The surface our antibody covers on its target, a HeH/LEM domain-containing protein from an unclassified Anaerococcus, is mostly helical, with leucines lying among acidic side chains. The binder is an Fv with a heavy chain (HC) and a light chain (LC). Every structure and outcome here is computed, not measured.

Target sequence: MLVKTNRKFYDVLEDAYRNVGDEFEVTKERYIDLNNKVSGFVSAVEAKEVEANDPLDNLTVNELKDLLDADGIEYDSKAKKEDLKALLNK

Starting binder: VH: QVQLQQSGAELVKPGASVKLSCTPSGFDITGHYMQWVKQRPEQGLEWIGRISPKVGFTKYDPKFQGKATITADTSSNTAYLQLSSLTSEDTAVYYCASEPITGESGGSLGYWGQGTTVTVSS VL: DIEMTQSPSSLGVSVGEKVTMSCKSSQNVPKNKYGKSFLAWYQQKPGQSPKLLIYWASNRASGVPDRFTGTGSGTDFTLTISSVKAEDLAVYYCQQKYNYLFTFGAGTKLELK

Predicted structure:
Amino acid sequence: MLVKTNRKFYDVLEDAYRNVGDEFEVTKERYIDLNNKVSGFVSAVEAKEVEANDPLDNLTVNELKDLLDADGIEYDSKAKKEDLKALLNK
Amino acid sequence: QVQLQQSGAELVKPGASVKLSCTPSGFDITGHYMQWVKQRPEQGLEWIGRISPKVGFTKYDPKFQGKATITADTSSNTAYLQLSSLTSEDTAVYYCASEPITGESGGSLGYWGQGTTVTVSS
Amino acid sequence: DIEMTQSPSSLGVSVGEKVTMSCKSSQNVPKNKYGKSFLAWYQQKPGQSPKLLIYWASNRASGVPDRFTGTGSGTDFTLTISSVKAEDLAVYYCQQKYNYLFTFGAGTKLELK
Repeated sequence: MLVKTNRKFYDVLEDAYRNVGDEFEVTKERYIDLNNKVSGFVSAVEAKEVEANDPLDNLTVNELKDLLDADGIEYDSKAKKEDLKALLNK
Repeated sequence: QVQLQQSGAELVKPGASVKLSCTPSGFDITGHYMQWVKQRPEQGLEWIGRISPKVGFTKYDPKFQGKATITADTSSNTAYLQLSSLTSEDTAVYYCASEPITGESGGSLGYWGQGTTVTVSS
Repeated sequence: DIEMTQSPSSLGVSVGEKVTMSCKSSQNVPKNKYGKSFLAWYQQKPGQSPKLLIYWASNRASGVPDRFTGTGSGTDFTLTISSVKAEDLAVYYCQQKYNYLFTFGAGTKLELK
């Protein structure tokens, strides 16, 4: 999710300084953690234009084919990763 | 020996939410699809959905979209079913079940929990 | 919408009788690349969780007695109990998988006389 910082801080996890108003991506867990440390530390930016991470992105082409085979879904043996993900997501 | 241990019976009011748990012993949930099945009193089985805890990939029967949320916590080896906006139609036994992610069992559910009774009382 | 129709809805039998029950799908049950159908049978005894009996339409699950036999393909599948025992009192469900979607039949209740 995309967030905006309301405080200047050093982001140890990403080795970066964040200035007030800087936007950066965090997990939902990290968003909660940051705001637990200091109330109002970061604000959620509406993620309308931020693509959500597809959990299938972490898989190789062969792993995607294994999932499709397990479900009995046909695919072109030369299919690209995005095509295989589309079949699993439909 | 494999067991899927489910959380205890729930008595809840209409409009509330409930979160059920399922913890296998004898296998790691990352090697399985963890699945949920509803059975109303003296009725048949209705598939709710499944999660691959390894991938975080979830699928639902369209009838349960917006009603059910399936999650998993691999560190505790536990799958969860959350039911929202409860009504009398949600009064049922809820089973967790599993199949290997390899597809070797053909989508068959080889392991079942003991069931959790949810009673929605007005 | 996929429908699984089981018949009969209930059946009364005596110990030692042969029982046949039907499961019909509204569409062809999918097959894997080896021609095996995504079709399973379950037994649910009173007060118990369902138990897998048959997978891939005809494969017995571990520990399932030889008296249980699954057959069929396409839209028509059959579960047969060659010689019913008292312990077979249960509801029997068929189930298919179409891609990720699981569909159960309404069940056949087996009652002993």

Numbering is sequential along each chain; binder residues carry HC or LC, and unprefixed residues belong to the target. At the outset, CDR-H2 lays HC V55 against P55 and L59, and HC F57 against L56 and L88, while HC K59 hydrogen-bonds to the backbone of L88 and N89. HC R50 and LC K97 form salt bridges with D71, and LC K33 with D69. Each mutant is built on the current lead, initially this design, and compared with it.

Modeling suggests that with HC F57G and LC K97D the binder loses affinity. No reliable pose emerges, so we can only reason from the old contacts. Glycine removes the ring against L56 and L88, and aspartate puts a negative charge where lysine paired with D71 and bonded to the A70 backbone. Either could be responsible.

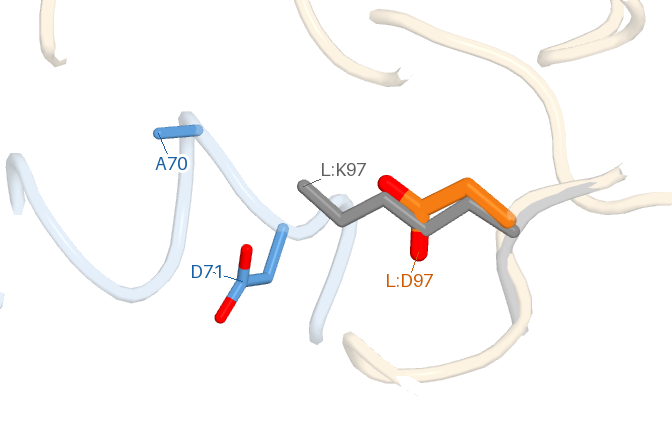
LC K97D laid onto the earlier pose near A70 and D71, with the old side chain gray, the new one orange and target residues blue. Here and below, any dashes link polar atoms that lie close in one sampled model; only those that persist from model to model count as bonds in the text.

Given HC G110L and LC N99G, predicted binding rises. Neither residue at HC 110, in CDR-H3, keeps a target contact, and LC 99, in CDR-L3, gives up I73 and only grazes D71. Elsewhere, HC Y33 gains packing and a backbone hydrogen bond at L67, and HC K54 gains a salt bridge with E63. The loops may be settling differently, though we cannot credit either mutation alone. Both enter the current lead.

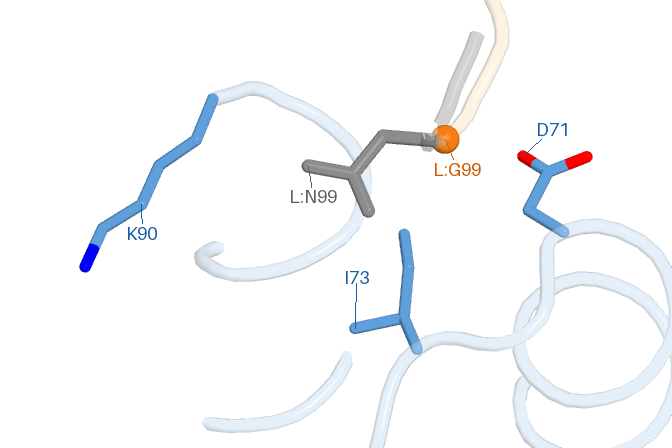
LC N99G with target D71, I73 and K90.

Mutant HC S52V behaves as an improved binder in the model. In CDR-H2, serine hardly reaches L67, whereas valine rests against it, plausibly a better nonpolar match. LC K33 and LC F38 add packing with D69 and A70 respectively, although the HC Y33 hydrogen bond and a contact between HC I101 and D66 disappear. We carry the valine forward.

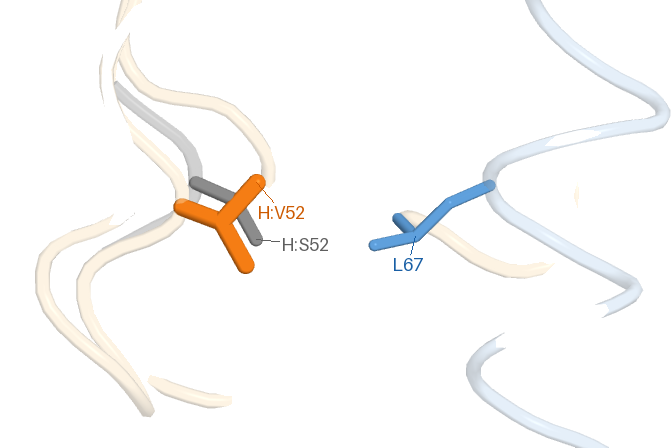
HC S52V beside target L67.

Modeling suggests that HC K59I costs affinity. In the current lead, this lysine hydrogen-bonds to the backbone of L88 and K90, at the target's C-terminus. Isoleucine is shorter, has no side-chain donor and makes no lasting contact, which likely explains the loss.

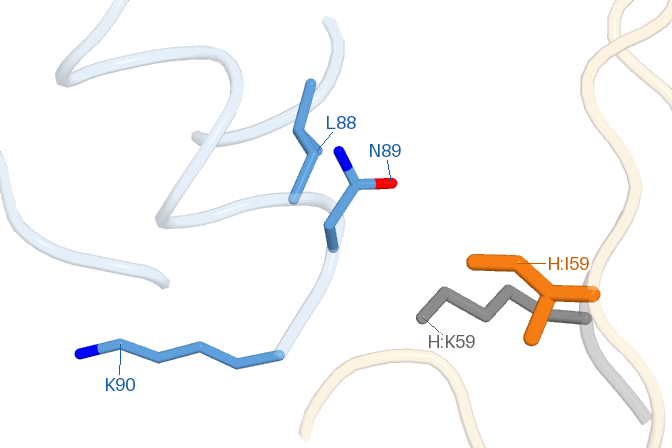
HC K59I with target L88, N89 and K90.

With HC S108A, computed binding stays about level. Neither side chain at this CDR-H3 position engages the target. LC K33 loses its packing and salt bridge with D69, apparently at little cost. The current lead stands.

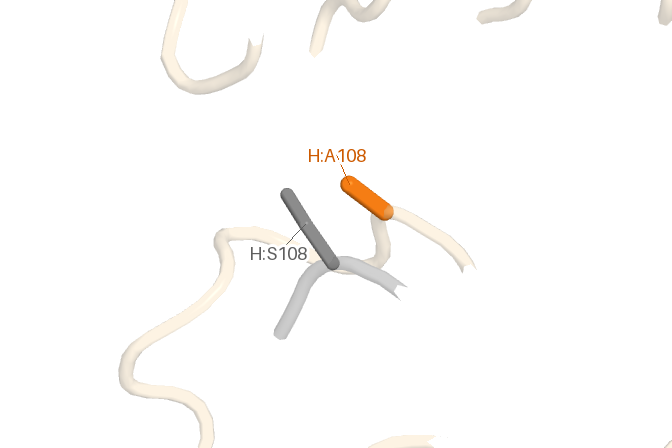
HC S108A, with no target residue close enough to draw.

Mutant HC Y33L is predicted to be roughly equivalent to the current lead and is not retained. The CDR-H1 tyrosine covers L67 and A70; leucine keeps only L67, while HC I101 regains D66. Nonpolar contact with L67 may be enough here.

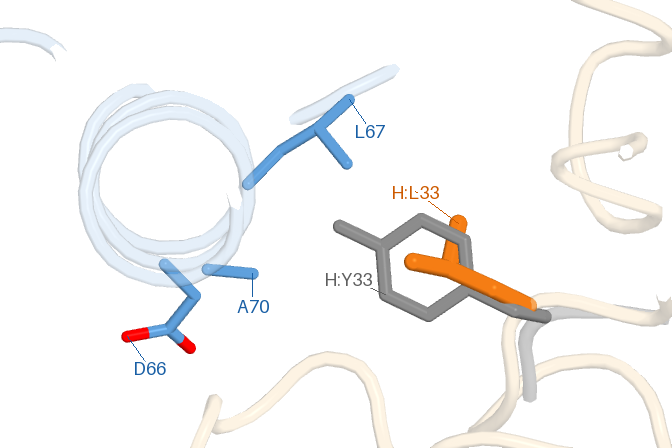
HC Y33L with target D66, L67 and A70.

Modeling suggests that HC F57Y leaves affinity much as it is. The ring still meets L56 and L88, and tyrosine adds L67 and a hydrogen bond to the L88 backbone. HC K59 loses its own bond to that backbone, so this may be merely an exchange. Phenylalanine stays.

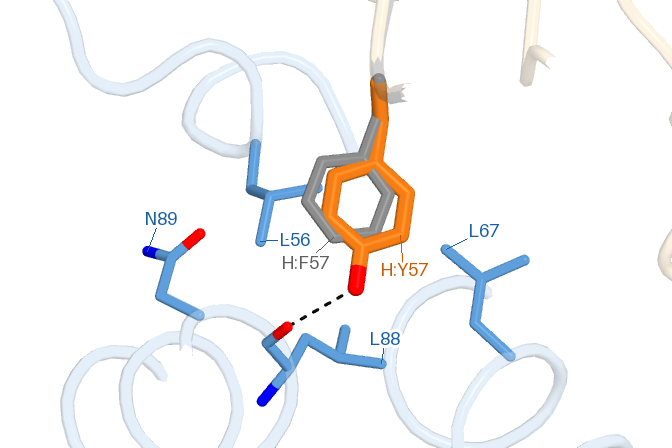
HC F57Y among target L56, L67, L88 and N89.

Given HC I101H, predicted binding holds steady. Histidine lies against L67 as isoleucine does, suggesting that this CDR-H3 position tolerates some polarity. HC Y33 recovers its hydrogen bond to L67 and HC F57 reaches P55, without evident benefit, and we keep isoleucine.

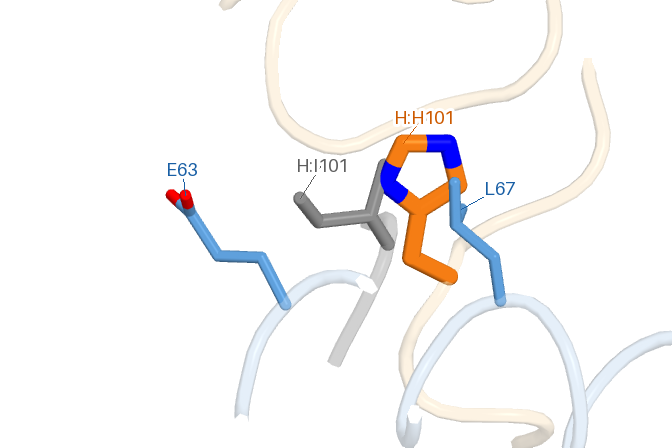
HC I101H with target E63 and L67.

The mutant combining HC R50G and LC Y100T behaves as a compromised binder in the model. Glycine abolishes the arginine's salt bridge with D71, while LC 100 stays marginal with either side chain. HC Y33 picks up D71 but leaves A70, HC V52 loses L67, and HC K59 trades L88 for N89. The missing arginine is the likelier cause, though it is not tested alone.

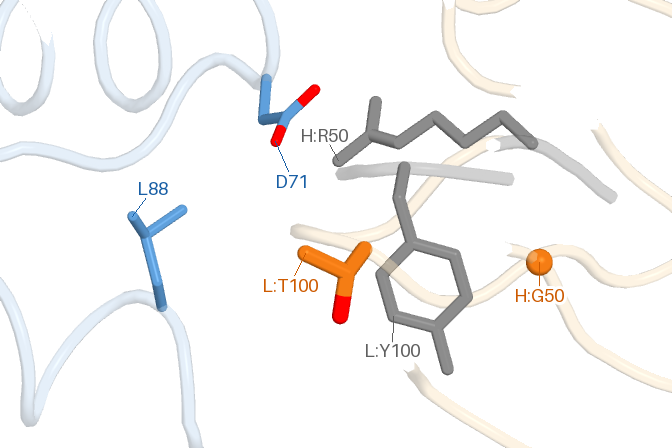
LC Y100T and HC R50G with target D71 and L88.

Modeling suggests that with HC K54D and LC G99N affinity falls. The CDR-H2 lysine lies along L59 and pairs with E63; aspartate does neither, and E63 may repel it. The restored asparagine regains I73, but it also undoes part of an earlier gainful pair, so both mutations are suspects.

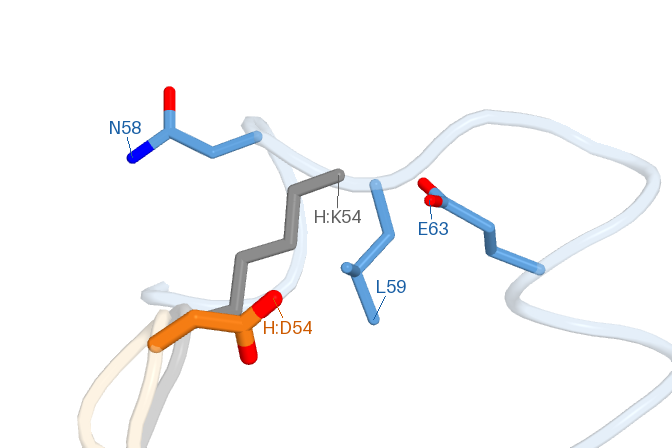
HC K54D with target N58, L59 and E63.

With HC S105P, predicted binding rises. Neither serine nor proline holds a target contact, yet nearby HC I101 and HC T102 now both meet D66. HC F57 also gains P55, while LC F38 loses A70. Proline restricts the backbone and may steady CDR-H3 in a useful shape. This mutant becomes the current lead.

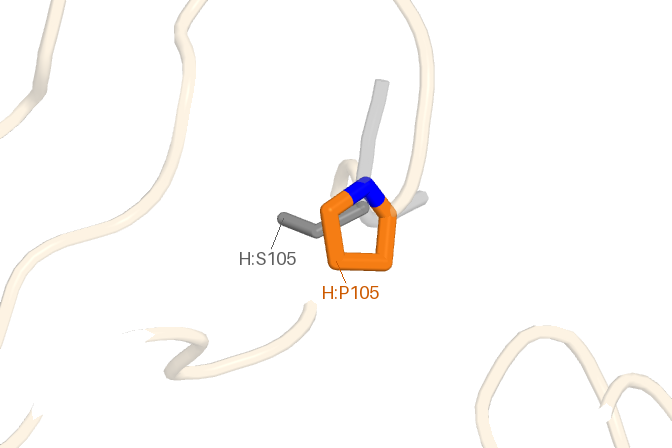
HC S105P, with the old binder laid onto the new pose and no target residue close enough to draw.

Mutant LC K97S behaves in the model much like the current lead. Serine gives up the packing and salt bridge with D71 and the hydrogen bond to the A70 backbone, and LC K33 loses packing with D69. The contacts do not explain so small an effect, although HC R50 may suffice to pair with D71. Lysine remains.

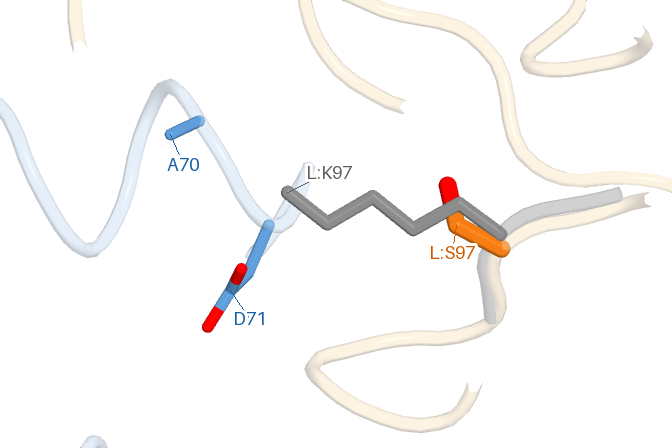
LC K97S with target A70 and D71.

Modeling suggests that HC K54S together with LC Y100R lowers affinity. Serine loses the E63 salt bridge and only brushes L59, while arginine turns a marginal position into a hydrogen bond with the K90 backbone. Both replacements of HC K54 thus accompany a predicted loss, which implicates the lysine, although each comes with a second mutation.

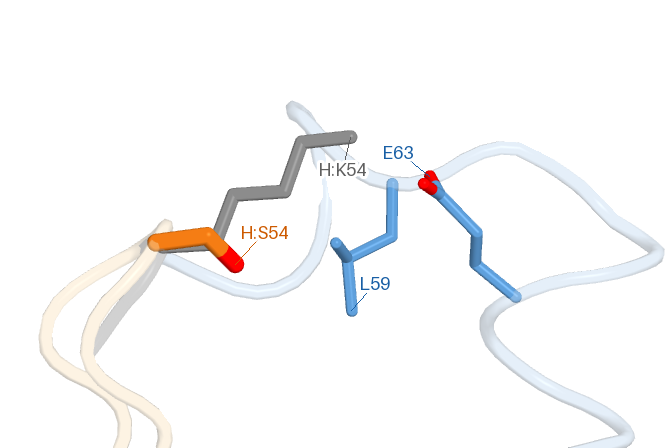
HC K54S with target L59 and E63.

Given HC F57L and HC G106R, computed binding drops. Phenylalanine spans P55, L56 and L88, whereas leucine only skims L56, L88 and N89. Arginine gives CDR-H3 new contact with D69 and A70, and HC Y33 bonds to D71, but HC V55 loses N58 and LC F38 loses D71. Leucine may be too small to replace the ring, or the loop may need its glycine.

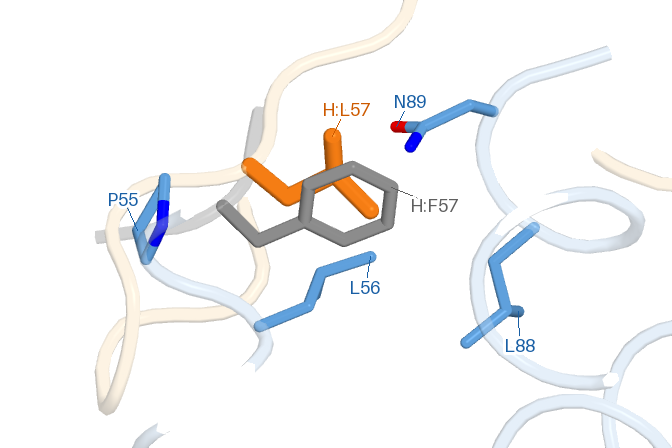
HC F57L with target P55, L56, L88 and N89.

Mutant HC Y33W is predicted to be a weaker binder. In the current lead, tyrosine covers L67 and A70 and again hydrogen-bonds to the L67 backbone. Tryptophan keeps only the L67 packing. Since leucine manages on that same contact, the bulk of the indole is a more plausible cause than the lost contacts.

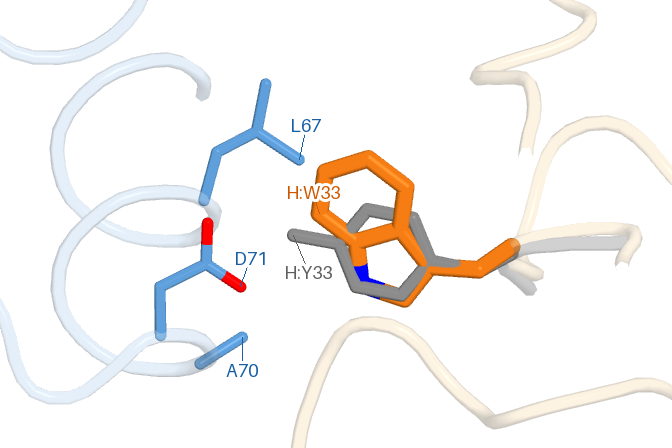
HC Y33W with target L67, A70 and D71.

Modeling suggests that with HC Y33I the binder retains its affinity. Isoleucine also keeps just the L67 packing, supporting the idea that size is tryptophan's problem and that the hydrogen bond is dispensable. With no gain, tyrosine stays.

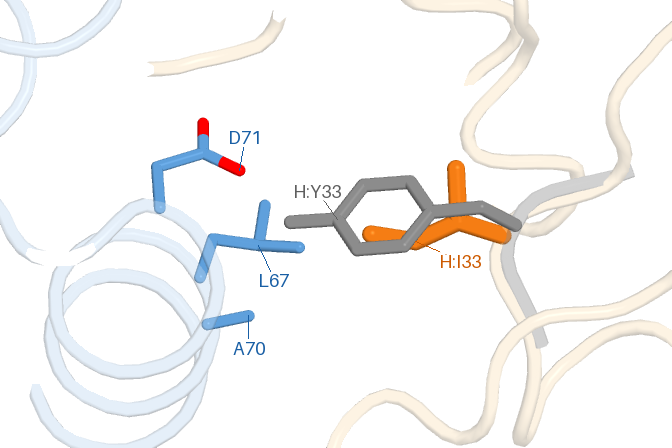
HC Y33I with target L67, A70 and D71.

With LC Y34K, predicted binding is essentially unchanged. This CDR-L1 position has no persistent target contact before or after. Neighboring LC K33 gains a hydrogen bond to Y75, to no apparent advantage, and the mutation is set aside.

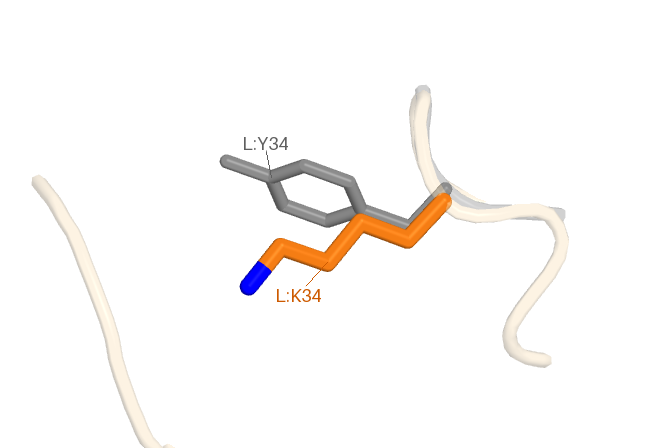
LC Y34K, with no target residue close enough to draw.

The mutant carrying HC I101V and HC T102S behaves as a poorer binder in the model. Each side chain loses a methyl group. Valine still meets D66 and L67, but serine loses threonine's contact with D66, and HC Y33 gains a hydrogen bond to D71. Looser CDR-H3 packing is a reasonable explanation, though we cannot separate the two mutations.

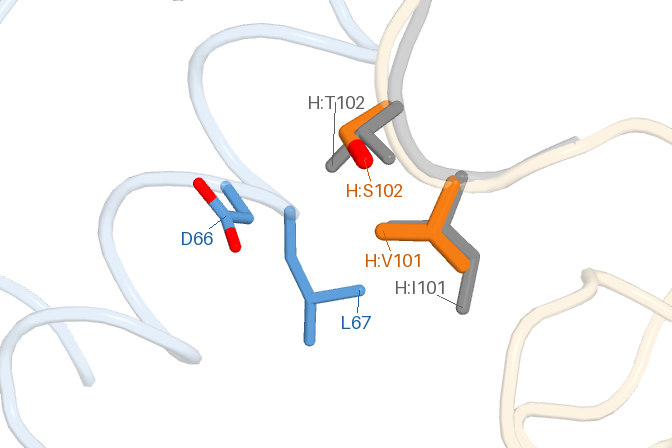
HC I101V and HC T102S with target D66 and L67.

The best design overall carries HC S52V, HC S105P, HC G110L and LC N99G. It is predicted to bind far better than the start, and its interface is modeled with confidence.

Final binder: VH: QVQLQQSGAELVKPGASVKLSCTPSGFDITGHYMQWVKQRPEQGLEWIGRIVPKVGFTKYDPKFQGKATITADTSSNTAYLQLSSLTSEDTAVYYCASEPITGEPGGSLLYWGQGTTVTVSS VL: DIEMTQSPSSLGVSVGEKVTMSCKSSQNVPKNKYGKSFLAWYQQKPGQSPKLLIYWASNRASGVPDRFTGTGSGTDFTLTISSVKAEDLAVYYCQQKYGYLFTFGAGTKLELK

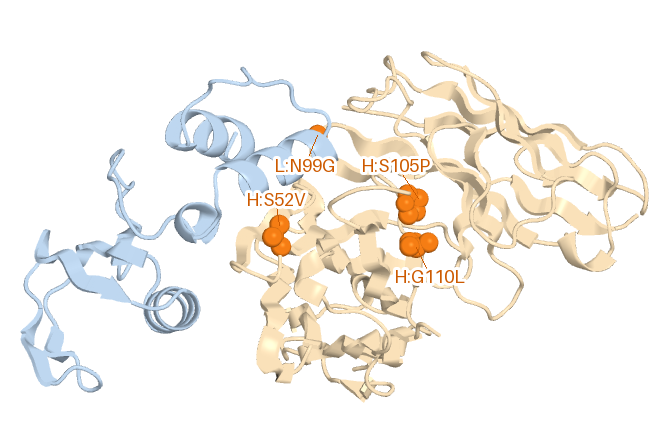
The final complex, with the target pale blue, the binder pale orange and side chains that differ from the start as orange spheres.

What does this target want? The predictions favor nonpolar cover for its leucines: valine at HC 52 against L67, tyrosine or a medium aliphatic residue at HC 33, and an aromatic ring at HC 57 over L56 and L88. Around these, they favor lysine at HC 59 for the C-terminal backbone and, on the evidence of paired mutations, lysine at HC 54 for E63 and arginine at HC 50 for D71. The salt bridges from LC K33 and LC K97 appear less important.

Loop shape also seems to count. The models favor proline at HC 105, the pairing of HC L110 with LC G99, and keeping HC I101 and HC T102 against the helix bearing D66. They argue against tryptophan at HC 33 and isoleucine at HC 59 and, more tentatively, against shrinking HC 57, trimming the CDR-H3 contacts, or placing acidic side chains opposite E63 and D71.